The target was an XRE family transcriptional regulator from the Terrabacteria group, possibly a single domain of it: MVGDVEVDGERLRRLRRERALSQQGLKRIAGVAQSTISELESGKRSAKLRTVRILAEALGVEPKELMKQTRARSSQASRRGTAAEG

The starting binder was a 121-residue nanobody (VHH): QVQLQESGGGLVQPGGSLRLSCAASGRTSGIVQLSWFRQAPGKEREFVAVANWNSGRTFYADSVQGRFTVSRDDAKNTVYLQMNSLKPEDTAVYYCAILQRDESGEYKMYWGQGTQVTVSA

Co-folded model of the target and the binder:
Amino acid sequence: MVGDVEVDGERLRRLRRERALSQQGLKRIAGVAQSTISELESGKRSAKLRTVRILAEALGVEPKELMKQTRARSSQASRRGTAAEG
Amino acid sequence: QVQLQESGGGLVQPGGSLRLSCAASGRTSGIVQLSWFRQAPGKEREFVAVANWNSGRTFYADSVQGRFTVSRDDAKNTVYLQMNSLKPEDTAVYYCAILQRDESGEYKMYWGQGTQVTVSA
């Protein structure tokens, strides 16, 4: 599947909020539709690799920081999923 | 930790220009972005511009595109916001903010105190 990647939506939201950007603010920087940003953050869709690169550049991070890690979370996911709603 | 010093605000007539400065001092390693935001009375803070430190790329809100320009002096860790063709709608407190990655790899946003820009006849 060319260009499609799974996005870590909670990390995307956190990185955006750390920069004090609304979803509309990130849209204006990255040129990515606000509905796409919302869907990526909520885990409703995957993204083209180009879209991930554009968002990463706008956020000042490497593209890998936006990607889901397929095996990275076996022990941490339960702690973050239960503790982290603010 | 990083400290931010804003300057350059003031009163200007419509059509005029101002240049804002935001100087970062203290712990300046790990800066990733420097941004400008503004907040008009009774309104939510809105994004104005950002400069990405590593790539050098800049991005602007639609409302200021073509009128405002970000530039950098890397040796001084200072970012400038050149504001041309100012309109009354640009009246706001302007804040600079720096996104910095600390030694643990976490990102934190640091804010200046703000500088008032007033555009009126």

Residues are numbered sequentially along each chain, not by an antibody scheme. All structures and binding outcomes here were computed, and none was measured.

The site comprised helical target residues, including Arg19, Arg28, Ile29 and Glu57 to Leu59, and loop residues such as Ala20, Leu21, Gly60 and Val61. In the binder's CDR1, Val32 rested on target Gly60, and Gln33 hydrogen-bonded to the backbone of target Ala58. In CDR2, Asn52 bonded to the backbone of target Glu57, while Val50 and Phe59 met target Ile29. CDR3 set Leu99 and Met109 against target Arg19, and Tyr107 against target Val61. From the framework, Phe37 touched target Arg19 and Ala20, Phe47 covered target Leu21 and Ile29, and Asp62 formed a salt bridge with target Arg28.

Each variant was built on the best design so far, called the parent, and compared with it. All mutations were in the binder.

## Variant 1: position 52

The predicted outcome of p.Asn52Thr for engagement of the target was a loss. In the parent, this CDR2 asparagine hydrogen-bonded to the backbone of target Glu57. Threonine's hydroxyl has a shorter reach than the amide and may have missed that bond, although the variant could not be placed reliably enough to tell. Asn52 stayed.

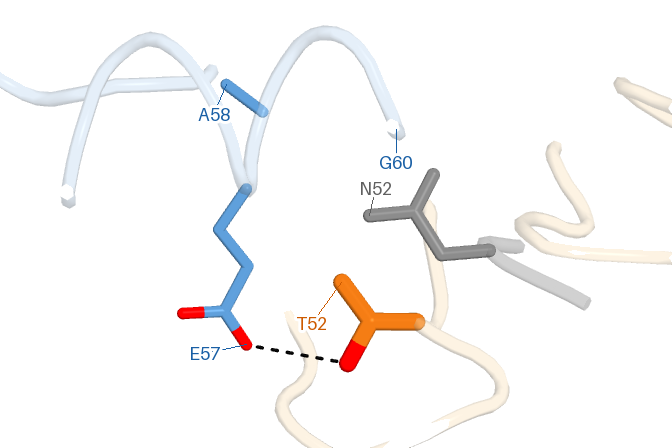
The p.Asn52Thr mutation, with the old side chain in gray, the new one in orange, and target Glu57, Ala58 and Gly60 in blue. Each close-up shows one of several predicted models, with close polar atoms joined by dashes; the discussion ignores those that don't recur across predictions.

## Variant 2: positions 32, 52, 57 and 109

Binding-wise, the p.Val32Tyr + p.Asn52Phe + p.Arg57Lys + p.Met109Pro variant was predicted to be impaired. Binder Val32 had lain against target Gly60 and binder Met109 against target Arg19, while binder Arg57 only grazed target Glu57. Phenylalanine at 52 could not supply asparagine's side-chain hydrogen bond, and proline might have distorted CDR3. With no dependable model of the complex, no single mutation could be blamed, and all were dropped.

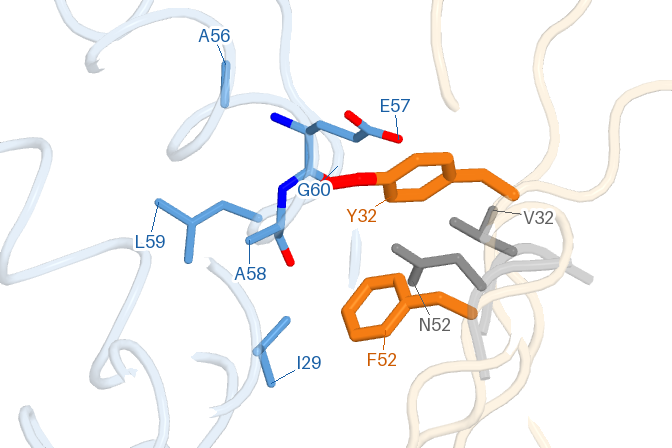
The p.Val32Tyr + p.Asn52Phe mutations, with target Ile29 and Ala56 to Gly60.

## Variant 3: position 99

Benchmarked against the parent, p.Leu99Ala ranked about equally for predicted binding. The mutation trimmed a CDR3 side chain that had touched target Arg19. The tie suggested that this contact contributed little, though the variant's binding geometry was uncertain. The parent was retained.

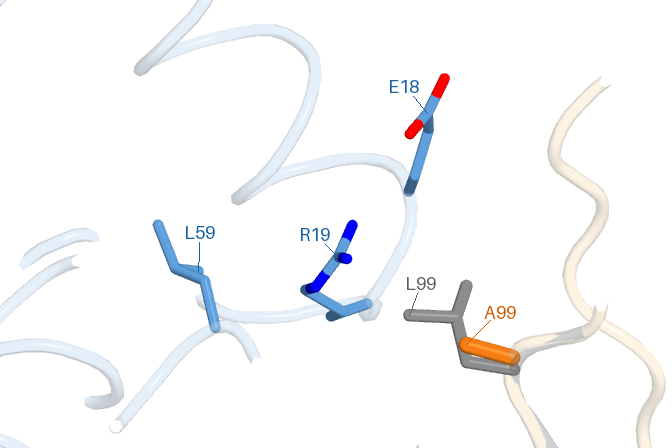
The p.Leu99Ala variant laid onto the parent's pose, with target Glu18, Arg19 and Leu59.

## Variant 4: position 107

Relative to the parent, p.Tyr107Ile made the modelled interaction with the target weaker. The CDR3 tyrosine had leaned on target Val61, and no trustworthy placement emerged for isoleucine. A shorter, β-branched side chain may have been a poor substitute for the flat ring, and the mutation was discarded.

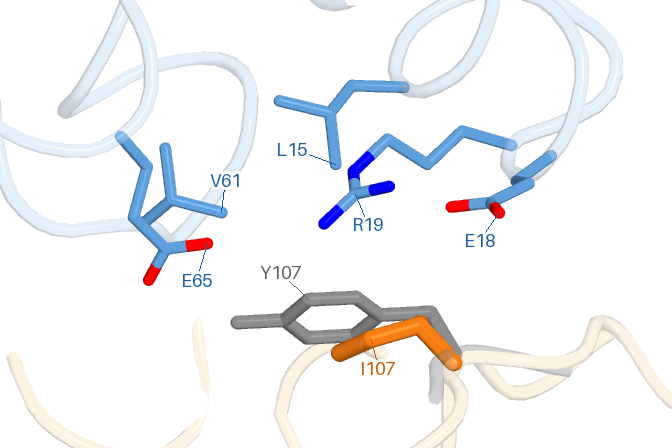
The p.Tyr107Ile variant overlaid on the parent's pose, near target Leu15, Arg19 and Val61.

## Variant 5: position 107

For engagement of the target, the computed outcome of p.Tyr107Trp was a loss. Tryptophan kept the aromatic character of the residue that had met target Val61, but its own contacts could not be established. Aromaticity alone seemed insufficient, perhaps because the double ring was too bulky. The parent stood.

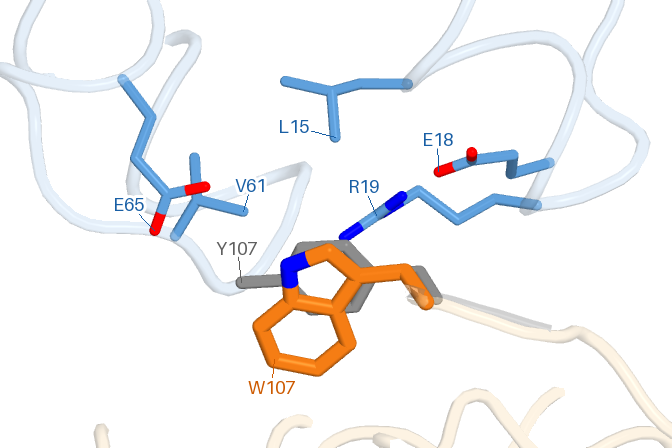
The p.Tyr107Trp variant superposed on the parent's pose, with target Arg19, Val61 and Glu65.

## Variant 6: position 107

In terms of predicted binding, the p.Tyr107Leu variant was impaired. Leucine offered a hydrophobic partner for target Val61 without β-branching, yet gave no reliable complex and was not kept. Taken with isoleucine and tryptophan, it suggested that side-chain shape mattered here more than hydrophobicity alone.

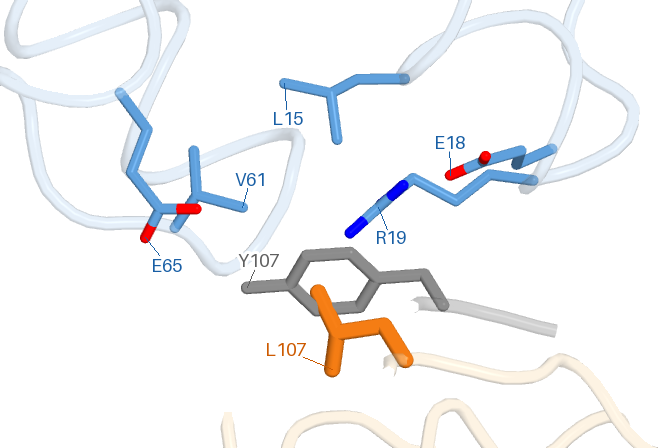
The p.Tyr107Leu mutation, with target Leu15, Glu18, Arg19, Val61 and Glu65.

## Variant 7: positions 52, 57, 107 and 109

Against the parent, p.Asn52Thr + p.Arg57Glu + p.Tyr107Asp + p.Met109Leu ranked lower for predicted binding. The replaced residues had contacted target Glu57, Val61 and Arg19, and the new arrangement was unresolved. The added carboxylates might have been repelled by target Glu57 and Glu65. However, p.Asn52Thr had already fared worse alone, so charge was not needed to explain the result. None was carried forward.

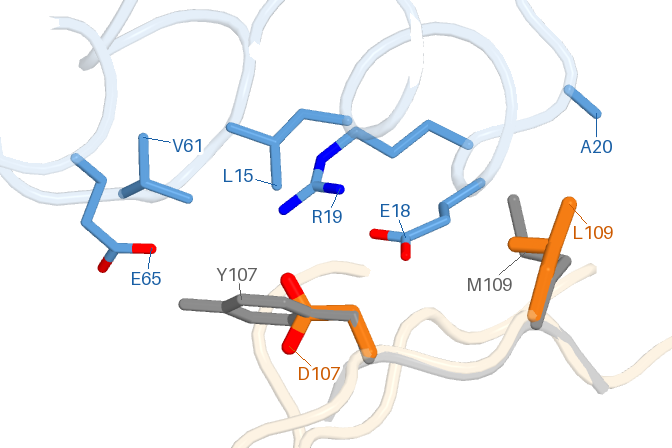
The p.Tyr107Asp + p.Met109Leu mutations laid onto the parent's pose, with target Arg19, Ala20, Val61 and Glu65.

## Variant 8: position 33

Compared with the parent, p.Gln33Ile weakened the predicted interaction. It removed the CDR1 amide that had bonded to the backbone of target Ala58. Isoleucine apparently offered too little in exchange, but the model was too uncertain to show where it sat. The starting design remained the parent.

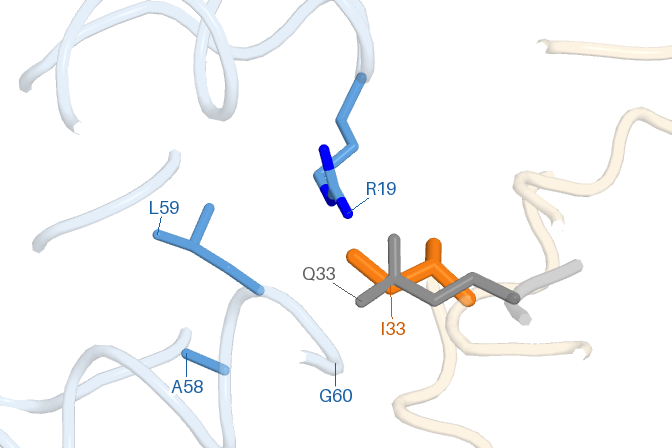
The p.Gln33Ile mutation, with target Arg19, Ala58, Leu59 and Gly60.

## Variant 9: position 59

The predicted outcome of p.Phe59His for target engagement was essentially no change. Histidine preserved this CDR2 position's contact with target Ile29 and added a hydrogen bond to that residue's backbone. The cost of removing water from a more polar ring may have offset the new bond. Binder Phe59 was kept.

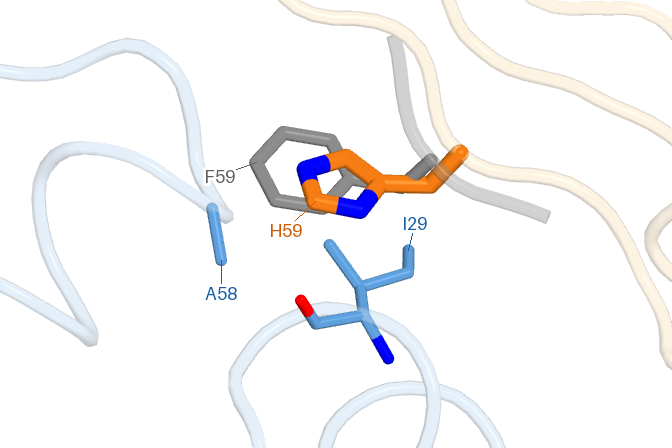
The p.Phe59His mutation beside target Ile29 and Ala58.

## Variant 10: position 59

Binding-wise, the p.Phe59Met variant was computed to be about unchanged. Methionine lay against target Ile29 as phenylalanine had done. The position therefore seemed to accept several side chains able to cover that residue, with or without a ring. The mutation was not adopted.

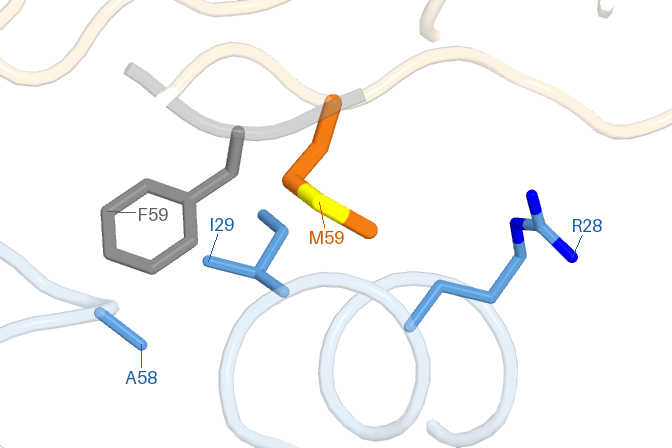
The p.Phe59Met mutation beside target Arg28, Ile29 and Ala58.

## Variant 11: position 33

Benchmarked against the parent, p.Gln33Leu ranked higher for predicted binding. Leucine exchanged the hydrogen bond to the backbone of target Ala58 for packing across target Ala58, Leu59 and Gly60, where a helix ran into a loop. Binder Phe59 also gained contact with target Glu57. Since isoleucine had fared worse, the benefit probably depended on shape, as leucine branches one carbon farther from the backbone. This variant became the parent.

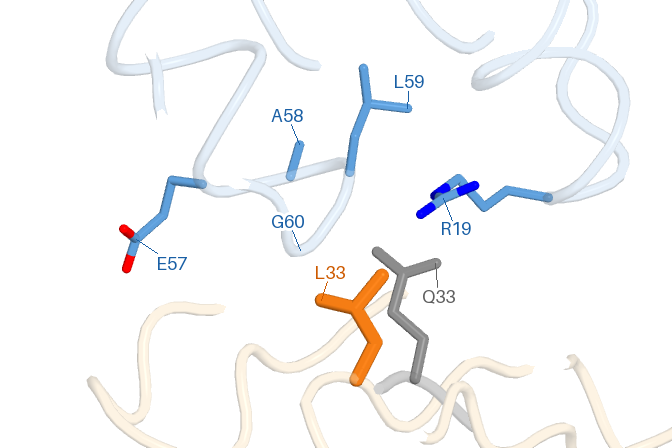
The p.Gln33Leu mutation, with target Arg19 and Glu57 to Gly60.

## Variant 12: position 109

Relative to the new parent, p.Met109Arg made the modelled interaction far weaker. Methionine in CDR3 had rested against target Arg19, so the mutation plausibly brought two positive charges together where a neutral side chain had fitted. No credible pose was available to confirm this, and Met109 stayed.

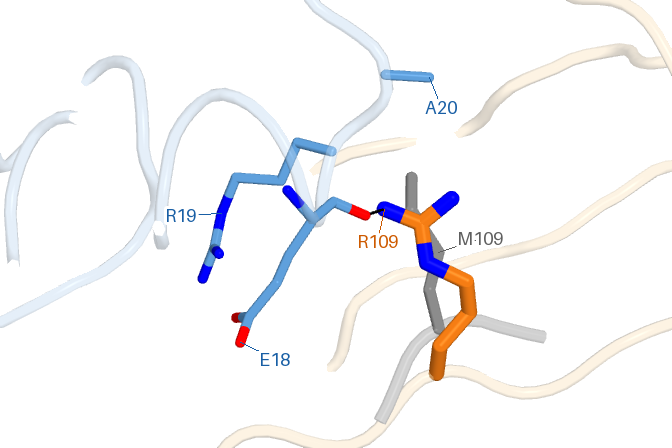
The p.Met109Arg mutation, with target Glu18, Arg19 and Ala20.

## Variant 13: positions 54, 58, 103 and 107

The predicted outcome of p.Asn54Arg + p.Thr58Ile + p.Glu103Ser + p.Tyr107Phe for engagement of the target was a large improvement. In CDR2, Asn54 had made no lasting contact, whereas Arg54 formed a salt bridge with target Glu62. Binder positions 58 and 103 had no consistent target partner before or after.

In this parent, binder Tyr107 had touched target Val61 and hydrogen-bonded to target Glu65. Phenylalanine gave up that bond but nestled against target Leu15, Arg19 and Val61. Elsewhere, binder Arg101 gained a salt bridge with target Glu65, and binder Phe47 reached target Gly25. Removing the hydroxyl may have let the ring settle while freeing the glutamate for arginine, but no mutation was tested alone. All four passed into the new parent.

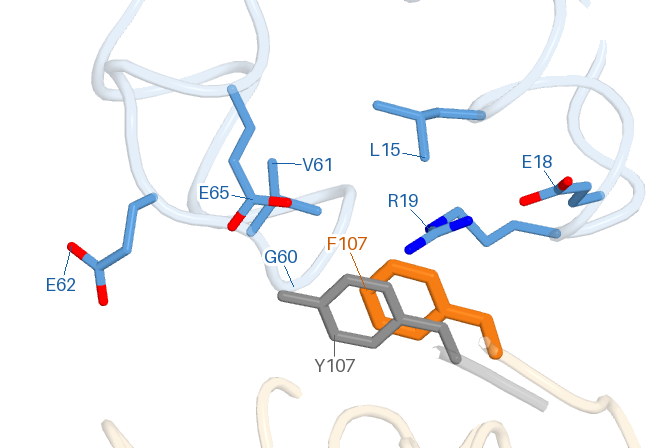
The p.Tyr107Phe mutation, with target Leu15, Arg19, Val61, Glu62 and Glu65.

## Variant 14: position 55

In predicted binding, the p.Ser55Tyr variant was severely impaired. The parent's CDR2 serine hydrogen-bonded to target Glu57. Tyrosine carries its hydroxyl much farther out and may have both broken the bond and crowded the interface, though its placement remained unknown. Ser55 was retained.

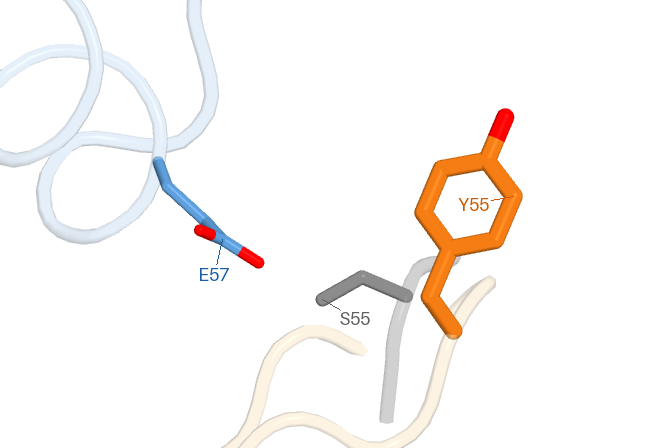
The p.Ser55Tyr variant laid onto the parent's pose, with target Glu57.

## Variant 15: position 99

Set against the parent, p.Leu99Gly ranked higher for computed binding. Glycine gave up leucine's contact with target Arg19. Binder Leu33 also lost target Ala58, binder Phe107 lost target Leu15 and Val61, and binder Arg101 came close to the like-charged target Arg19. These changes did not explain the gain. Because alanine had been neutral in an earlier parent, glycine's backbone freedom was one possible cause. The variant became the parent.

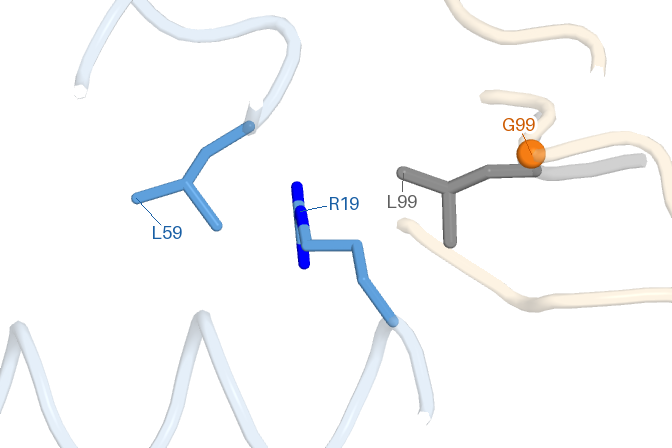
The p.Leu99Gly mutation, with target Arg19 and Leu59.

## Variant 16: position 33

Relative to the parent, p.Leu33Ile made the predicted interaction far weaker. Leucine had contacted target Arg19, Leu59 and Gly60, of which isoleucine kept only Arg19. Binder Val32 picked up target Gly60, but binder Phe47 left target Gly25. Salt bridges from binder Arg57 to target Glu57 and from binder Asp62 to target Arg28 also disappeared. Branching next to the backbone may have shifted the whole binder, consistent with the earlier isoleucine result. Leu33 stayed.

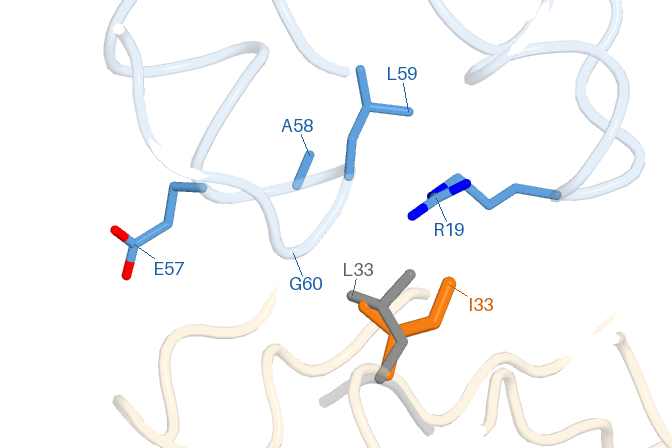
The p.Leu33Ile mutation, with target Arg19 and Glu57 to Gly60.

## The design and the target's preferences

The best design was variant 15, which carried p.Gln33Leu + p.Asn54Arg + p.Thr58Ile + p.Leu99Gly + p.Glu103Ser + p.Tyr107Phe. It ranked far above the start for predicted binding, and its interface was modelled with confidence.

Its sequence was: QVQLQESGGGLVQPGGSLRLSCAASGRTSGIVLLSWFRQAPGKEREFVAVANWRSGRIFYADSVQGRFTVSRDDAKNTVYLQMNSLKPEDTAVYYCAIGQRDSSGEFKMYWGQGTQVTVSA

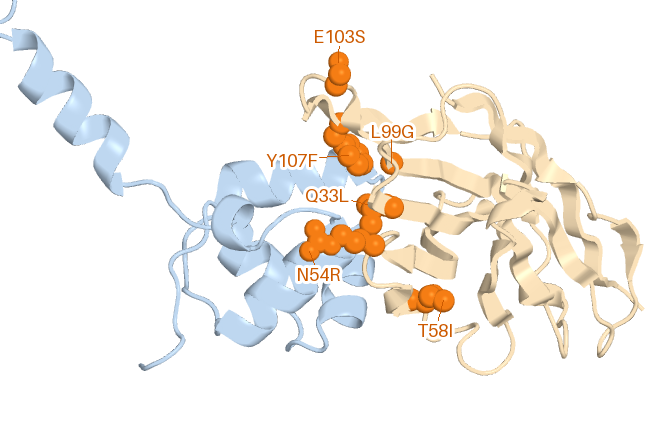
The whole final complex, with the target in pale blue, the binder in pale orange, and side chains that differ from the start as orange spheres.

The predictions favored nonpolar binder side chains around target Arg19: Leu33, which also reached target Leu59 and Gly60, a single six-membered ring at 107, and Met109. Glycine was preferred to leucine at binder position 99, for unclear reasons. Framework Phe37, Phe47 and Trp111, none of them varied, together covered target Ala20, Leu21, Gly25 and Ile29. Binder Phe59 spanned target Ile29, Ile54, Glu57 and Ala58, and histidine or methionine had served about equally in the starting design.

Polar contacts completed the modelled interface. Binder Asn52, Ser55 and Arg57 converged on target Glu57, with small hydrogen-bonding side chains favored at 52 and 55. Binder Asp62 paired with target Arg28, and binder Arg101 with target Glu65. Binder Arg54 arrived in a favorable combination, but its salt bridge was not among the final contacts.

The predictions argued against isoleucine at binder position 33, threonine at 52, tyrosine at 55, arginine at 109, and isoleucine, leucine or tryptophan at 107. Overall, they favored closely fitting side-chain shapes over simply adding hydrophobic bulk or hydrogen bonds.